User: The target is a bacterial HEPN domain-containing protein: MLRSGAGLPADTVCFHAQQCVEKYLKALLALRGIAFPKTHNLRALMGLVPRNDQPQFSEDEQDVLTDYATGARYPGWGDVPPREAREAVKLARRIRREIRRLFPKEALPRRKR

The starting design is a 67-residue minibinder: MSLSPAERFEIVYKEFVEYIKKEAEPFLEALEKGEIKGEEAVEEIAELIEEAEEIFEALREELKKEQ

Structure prediction before any mutation:
């Protein structure tokens, strides 16, 4: 999803950017043996992540991404500016990269894609 | 607060299944509408699988360290 974005509406791209961050935060919590609620709320998930494991992810960024999944900021098709979708993808890629650095090296691909 | 190895595996497994399912739905819709090609949809699913594989490997390695 983050890689392609081809042919998808900007609001759909933003939704999937939120989903990517949510899944990597939940993966990190599972790796640390930390239980978490069933939620799309990134602020709630971030609050469970140990301080030394937290990615650079401001509360404003957490709230903006969360809104893409909850419908509060999920406008109809075509309402989201393309620049906003690109920024959401950049943010999701950064968070994914930071969390992936916490993974054991053996778990990560050795090659770029 | 603390999860057993079985609980951690189950969570990662369920997240993988749900992640694939939710991310695939827009591609299925776009395919049905003719907005993308089957090759593009397969490529996106392959990326999701790679992400899941690295998460499972991370869990596997973390569990080894706890032994």
């Amino acid at each position: 999803m983050l890689r392609s974005g081809a042919g998808l509406p900007a609001d759909t791209v933003c939704f999937h950017a939120q989903q990517c961050v949510e899944k990597y935060l939940k993966a990190l919590l599972a790796l640390r043996g930390i239980a978490f609620p069933k939620t799309h709320n990134l602020r709630a998930l971030m609050g469970l992540v140990p301080r030394n494991d937290q990615p650079q992810f401001s509360e404003d960024e957490q709230d903006v991404l969360t809104d893409y999944a909850t419908g509060a900021r999920y406008p109809g098709w075509g309402d989201v500016p393309p620049r906003e979708a690109r920024e959401a993808v950049k943010l999701a890629r950064r968070i994914r990269r930071e969390i992936r650095r916490l993974f054991p090296k053996e778990a990560l691909p050795r090659r770029k894609r | 607060m603390s999860l057993s190895p079985a609980e951690r595996f189950e969570i990662v497994y369920k997240e993988f299944v749900e992640y694939i399912k939710k991310e695939a739905e827009p591609f299925l819709e776009a395919l049905e509408k003719g907005e993308i090609k089957g090759e593009e949809a397969v490529e996106e699913i392959a990326e999701l699988i790679e992400e899941a594989e690295e998460i499972f490997e991370a869990l596997r390695e973390e569990l080894k360290k706890e032994q």

How does it sit?

Advisor: The structures and binding changes here are computational predictions, not observations. Two binder helices lie against the target. On the first, E15 pairs with target K23 and K26. On the second, E51 and E54 pair with target R96 and R100, while I55, A58 and L59 cover a hydrophobic patch around target A27, L31 and F103.

User: Binder E23 hydrogen-bonds to target H16, and L59 rests on target L31. What's the verdict on E23H/L59P?

Advisor: Very unfavourable, with much weaker predicted binding and no reliable placement on the target. Proline probably disrupts the second helix, though the histidine may contribute.

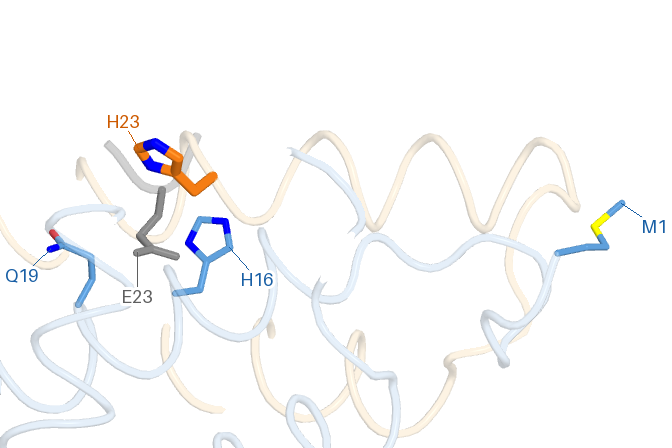
E23H near target M1, H16 and Q19, with the old side chain gray, the new one orange and target residues blue. Throughout, dashed lines are the polar contacts of just the one model drawn; some don't hold up in repeat predictions, and the text doesn't count them.

User: Binder E18 has no steady contact, while A58 sits against target L31 and F103. What's E18V/A58S likely to do to binding?

Advisor: Likely diminish it. The binding mode becomes uncertain. A hydroxyl may suit that greasy patch poorly, and valine is a poorer helix former than glutamate.

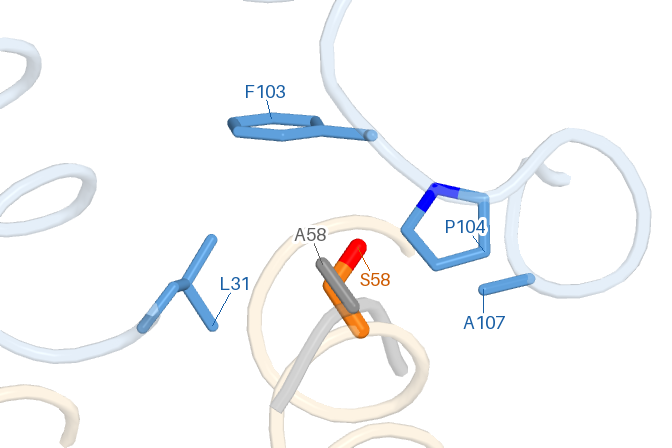
A58S beside target L31, F103, P104 and A107.

User: Binder E62 touches target L31 and pairs with R32. Does changing it along with E23 and L59, as E23D/L59V/E62D, weaken or strengthen binding?

Advisor: Neither; predicted binding is about steady. D23 stays against target H16 and pairs with target K23, V59 only grazes L31, and D62 keeps L31 but loses R32. Gains and losses may cancel.

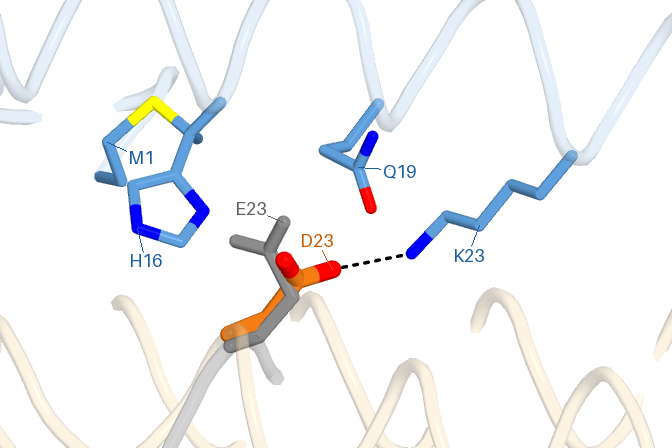
E23D among target M1, H16, Q19 and K23.

User: Does binding get worse or better with E23Q/K37E/E39D? Of these binder positions, only 23 has a steady contact, with target H16.

Advisor: Most likely neither. Q23 keeps the hydrogen bond to H16, and the other two still lack steady contacts. A negative charge at 23 appears dispensable.

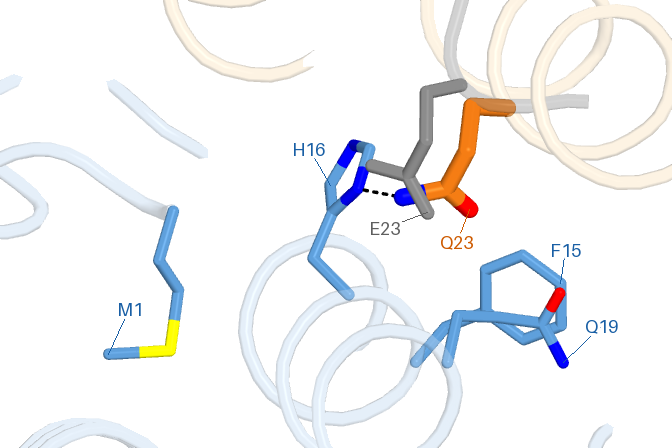
E23Q with target M1, F15, H16 and Q19.

User: Binder F27 leans on target M1, and K65 brushes target P104. What's the verdict on F27Y/K65A?

Advisor: Neutral, with predicted binding essentially unchanged. Y27 keeps M1, hydrogen-bonds to its backbone and reaches target L8, while A65 has no steady partner. Extra contacts need not bring a gain.

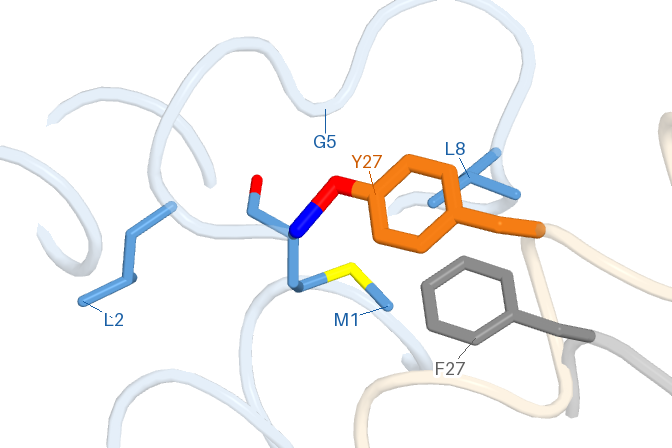
F27Y next to target M1, L2, G5 and L8.

User: What's E23V/E54Y/L59F likely to do? Binder E54 pairs with target R100, and the other two meet target H16 and L31.

Advisor: Likely diminish binding sharply, and no dependable complex emerges. Tyrosine gives up the charge pair, phenylalanine may crowd L31, and valine cannot hydrogen-bond to H16. Their effects can't be separated.

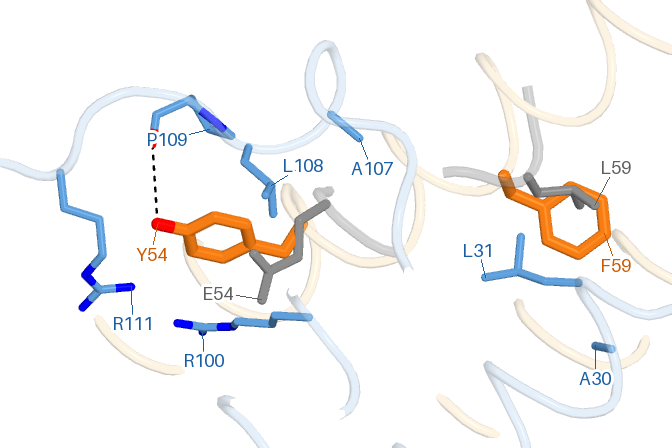
E54Y and L59F, with target residues including L31, R100 and L108.

User: Binder E51 lies against target Y24 and pairs with R96, while E62 pairs with target R32. Does E51D/E62R weaken or strengthen binding?

Advisor: Weakens it, by prediction, leaving the placement unsettled. Aspartate may be too short for R96, and arginine at 62 could repel R32.

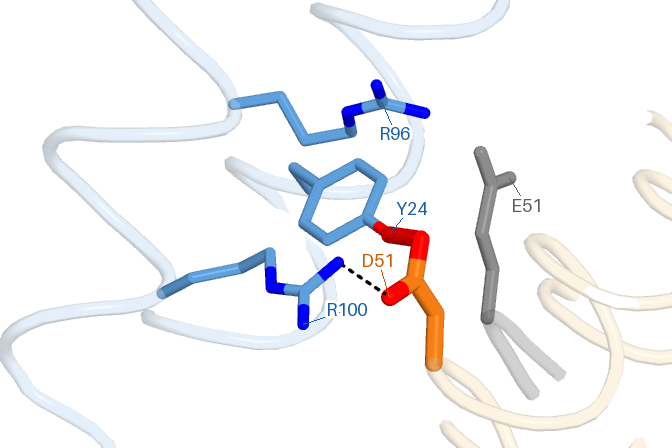
E51D near target Y24, R96 and R100.

User: Binder E44 hydrogen-bonds to target S4 and the M1 backbone, while E47 and E54 pair with target R3 and R100. Is binding worse or better with E44Y/E47F/E54D?

Advisor: Much worse, most likely, with no trustworthy arrangement. Removing two acids and shortening another plausibly spoils the fit to this arginine-rich surface.

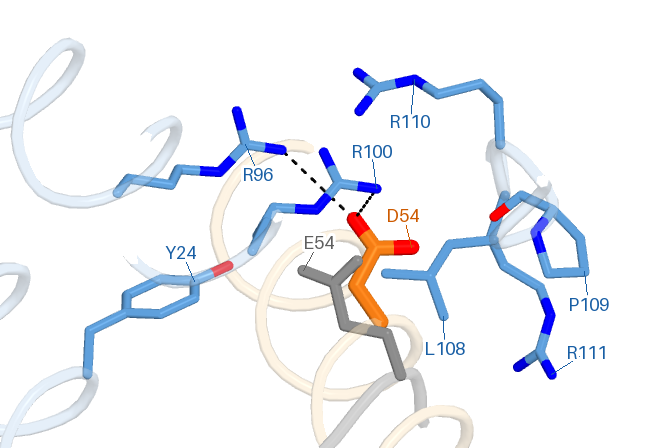
E54D with target residues including Y24, R96 and R100.

User: Binder I55 contacts target Y24, A27 and F103, and E23 bonds to target H16. What's the verdict on E23G/I55V?

Advisor: Very favourable: predicted binding improves greatly, making this the best design so far. G23 only skims target M1 and H16, and V55 keeps A27 and F103. Binder Y19 now hydrogen-bonds to H16, and binder F16 reaches A27, although the salt bridges from E47 to target R3 and E62 to target R32 disappear. Smaller side chains may let the helices settle closer, but neither substitution can be credited alone.

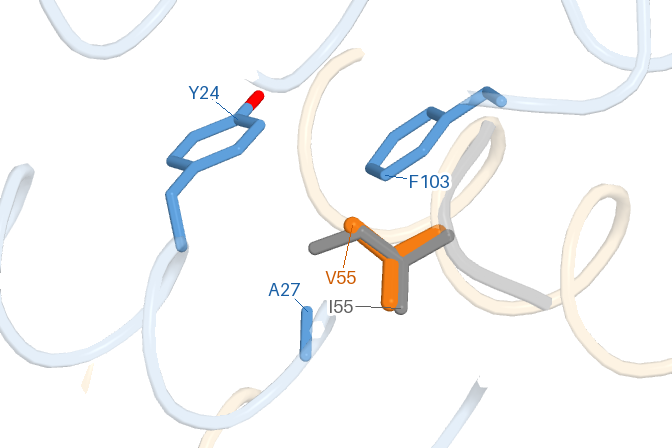
I55V against target Y24, A27 and F103.

User: In that design, binder F27 touches target M1 and L8, E44 binds the M1 backbone and R3, and E53 has no steady partner. What's adding F27R/E44R/E53D likely to do?

Advisor: Likely diminish binding severely, with no credible placement. The new arginines probably sit badly near target R3, and a hydrophobic ring is lost too.

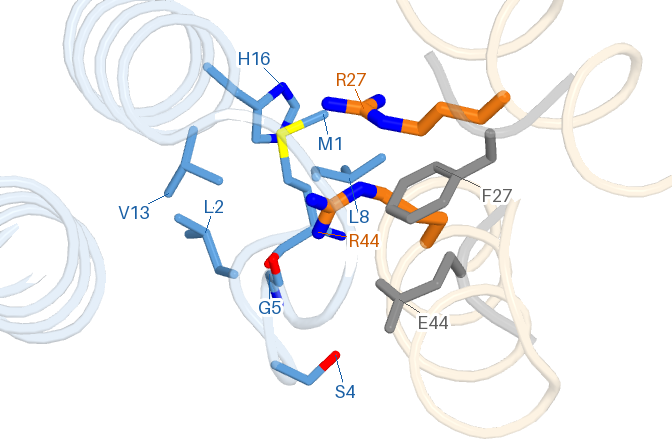
E44R and F27R, laid onto the earlier design's pose, near target M1, S4 and L8.

User: Binder Y19 hydrogen-bonds to target H16 and lies along Q19, C20 and K23, while E51 meets target Y24 and R96. Does Y19W/E51M weaken or strengthen binding?

Advisor: It's predicted to weaken it. W19 keeps the other neighbours but loses H16. M51 touches target L2, Y24 and R96 but cannot form a salt bridge. Either lost polar interaction could be responsible.

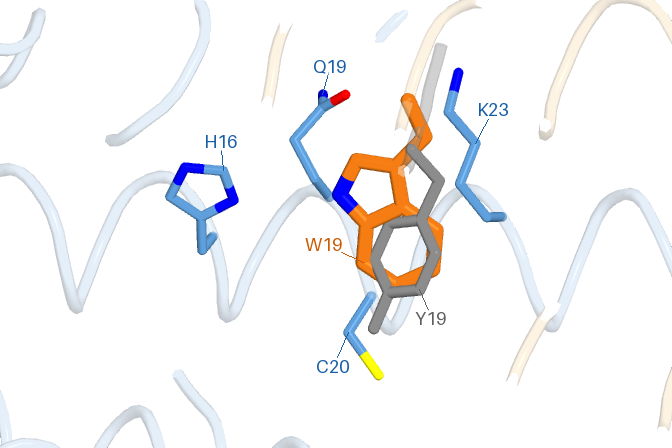
Y19W alongside target H16, Q19, C20 and K23.

User: Is binding worse or better with Y19F/E44P/E62Q? Binder Y19 and E44 bond to target H16 and M1, and E62 now only brushes target L31, R32 and P104.

Advisor: Worse, most likely. F19 loses H16, P44 trades M1 and R3 for target S4, and Q62 rests on L31. Both replacements for Y19 lose H16, hinting that its hydroxyl matters, though the proline could also be responsible.

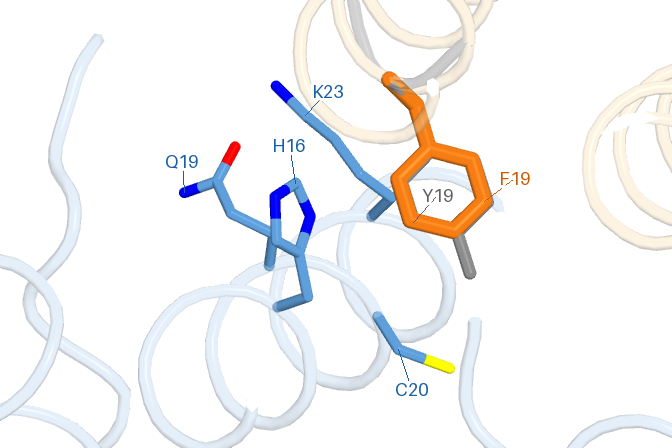
Y19F by target H16, Q19, C20 and K23.

User: Binder G23 skims target M1 and H16, F27 covers M1 and L8, and E47 touches target R3 and pairs with R96. What's the verdict on G23A/F27D/E47F?

Advisor: Very unfavourable, with far weaker predicted binding. A23 and D27 hold no steady contacts, and F47 lies against both arginines without a charge pair. Binder Y19 also loses target H16, and E15 its salt bridge to target K23. The first helix may have lost its hydrophobic hold on M1 and L8.

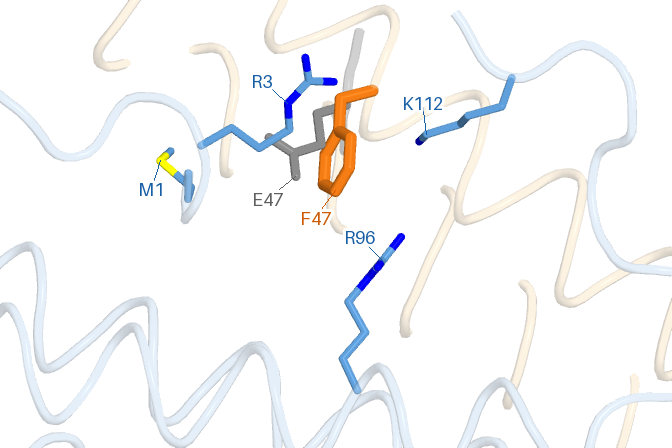
E47F amid target M1, R3, R96 and K112.

User: With binder E47 pairing with target R96 and L59 on target L31, what's E47Q/L59K likely to do?

Advisor: Likely diminish binding greatly, and the complex becomes uncertain. Putting a charge against L31 is a plausible cause, though glutamine also gives up a salt bridge.

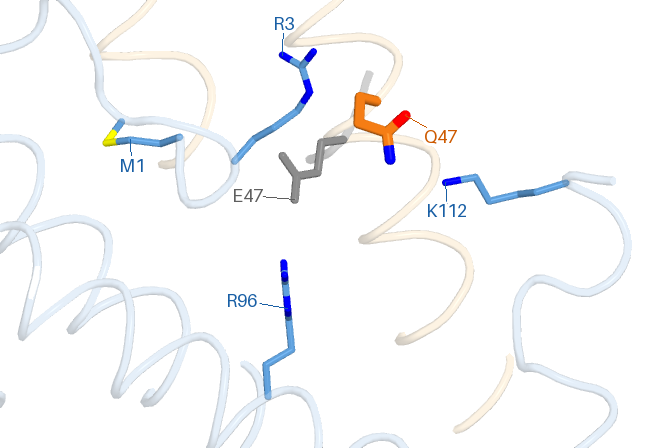
E47Q, laid onto the earlier design's pose, with target M1, R3, R96 and K112.

User: Binder I11 touches target F36, E15 pairs with target K23 and K26 near E22, and L59 meets target L31. Does I11P/E15L/L59V weaken or strengthen binding?

Advisor: Weakens it greatly, in the prediction, with no clear binding mode. V59 appeared in a neutral candidate earlier, so suspicion falls on the helix-breaking proline and the lost lysine pairing.

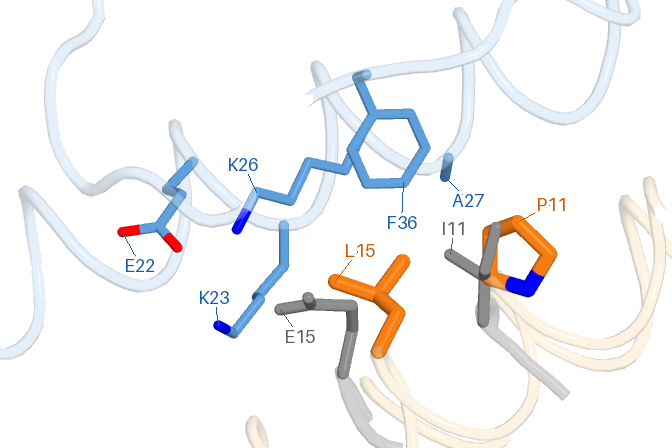
E15L and I11P facing target E22, K23, K26, A27 and F36.

User: Binder E43 grazes target R3, and A58 sits on target L31 and F103. Is binding worse or better with E43A/A58L?

Advisor: Much worse, most likely. A43 still grazes R3, and L58 additionally reaches target A107 and L108. But binder V55 loses F103, E57 loses A107, and E44 loses its salt bridge to R3. The bulkier leucine may wedge the helix away.

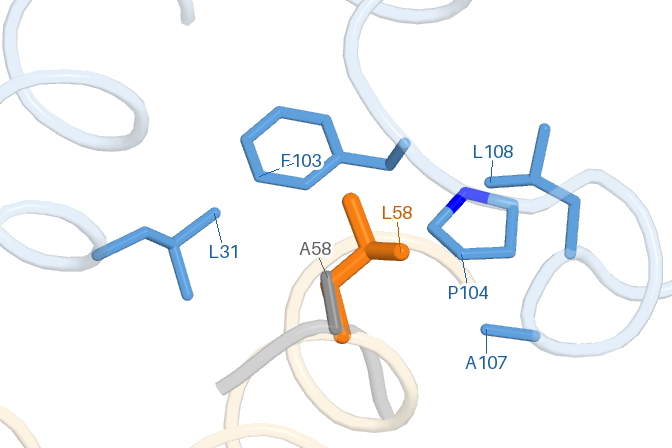
A58L among target L31, F103, P104, A107 and L108.

User: Binder R8 hydrogen-bonds to the backbone of target A30 and L31. E50 pairs with target K112, and E54 bonds to target Y24 and R100. What's the verdict on R8N/E50R/E54A?

Advisor: Very unfavourable: predicted binding falls a long way. N8 merely touches A30, R50 has no steady partner, and A54 only brushes target F103 and A107. Losing the backbone bonds and salt bridges together probably explains it.

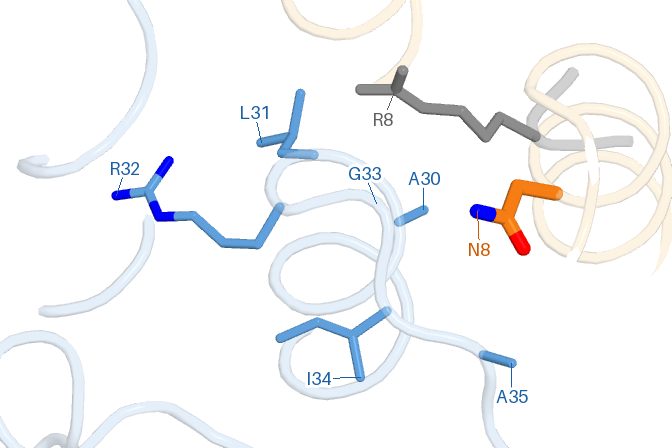
R8N beside the target stretch from A30 to A35.

User: Binder E53 has no steady contact, and E66 just grazes target L31. What's E53N/E66D likely to do?

Advisor: Likely next to nothing for binding. Neither new residue engages the target steadily, and binder E51 takes over from E54 in hydrogen-bonding to target Y24. Both substituted positions seem peripheral.

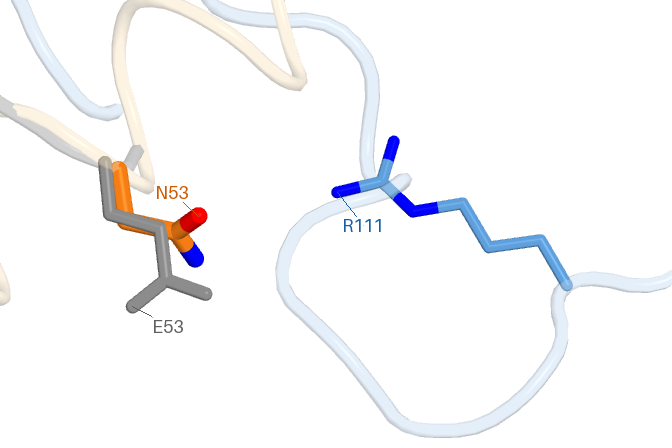
E53N near target R111.

User: Binder K22 has no steady partner, E47 touches target R3 and pairs with R96, and E62 brushes target L31, R32 and P104. Does K22N/E47K/E62Q weaken or strengthen binding?

Advisor: Strengthens it, by prediction, and this becomes the best design so far. N22 touches target F15 and hydrogen-bonds to target Q19, Q62 rests on L31, and binder F16 and E18 gain target Y24 and K23 respectively. These gains may outweigh K47 sitting near the like-charged R3; the contacts show no benefit from that lysine. Binder Y19 also loses its hydrogen bond to target H16, so that bond appears inessential.

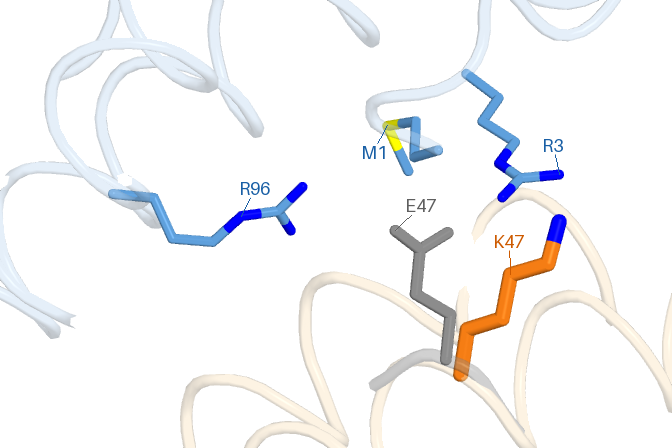
E47K near target M1, R3 and R96.

User: Which design is best overall?

Advisor: That candidate, carrying E23G/I55V plus K22N/E47K/E62Q. It is predicted to bind far better than the start, with a confidently modelled interface.

Its sequence is: MSLSPAERFEIVYKEFVEYIKNGAEPFLEALEKGEIKGEEAVEEIAKLIEEAEEVFEALREQLKKEQ

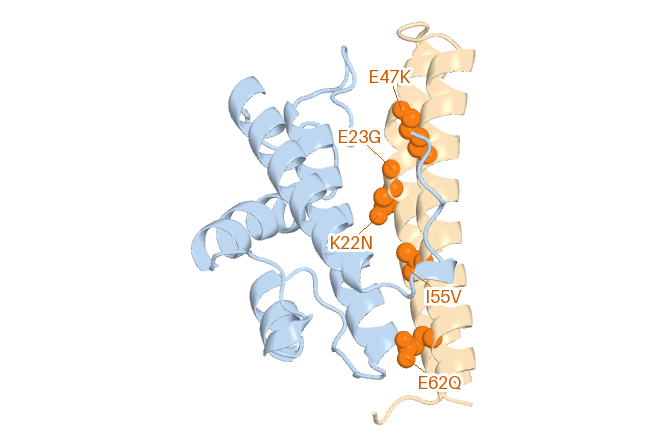
The final complex, with the target pale blue, the binder pale orange and the side chains that differ from the start as orange spheres.

User: So what does this target want from a binder?

Advisor: The predictions favour a snug hydrophobic core flanked by acids, although every candidate combined substitutions, so individual preferences are inferences. On the target patch of Y24, A27, L31 and F103, they favour binder F16, a compact valine at 55, alanine at 58 and an aliphatic residue at 59. Around it, they favour glutamates at 15, 51 and 54 for target K23, K26, R96 and R100, and at 44 for the M1 backbone.

Along the first helix, the favoured set is arginine at 8 for the backbone of target A30 and L31, isoleucine at 11 for F36, tyrosine at 19 along H16 to K23, asparagine at 22 for Q19, glycine at 23, and an aromatic ring at 27 for M1 and L8. Binder positions 37, 39, 53, 65 and 66 look tolerant, and 47 and 62 need not stay acidic.

The predictions argue against prolines in the helices, bulk or polarity at 58 and 59, charge at 27, and shortening or removing the glutamates at 51 and 54.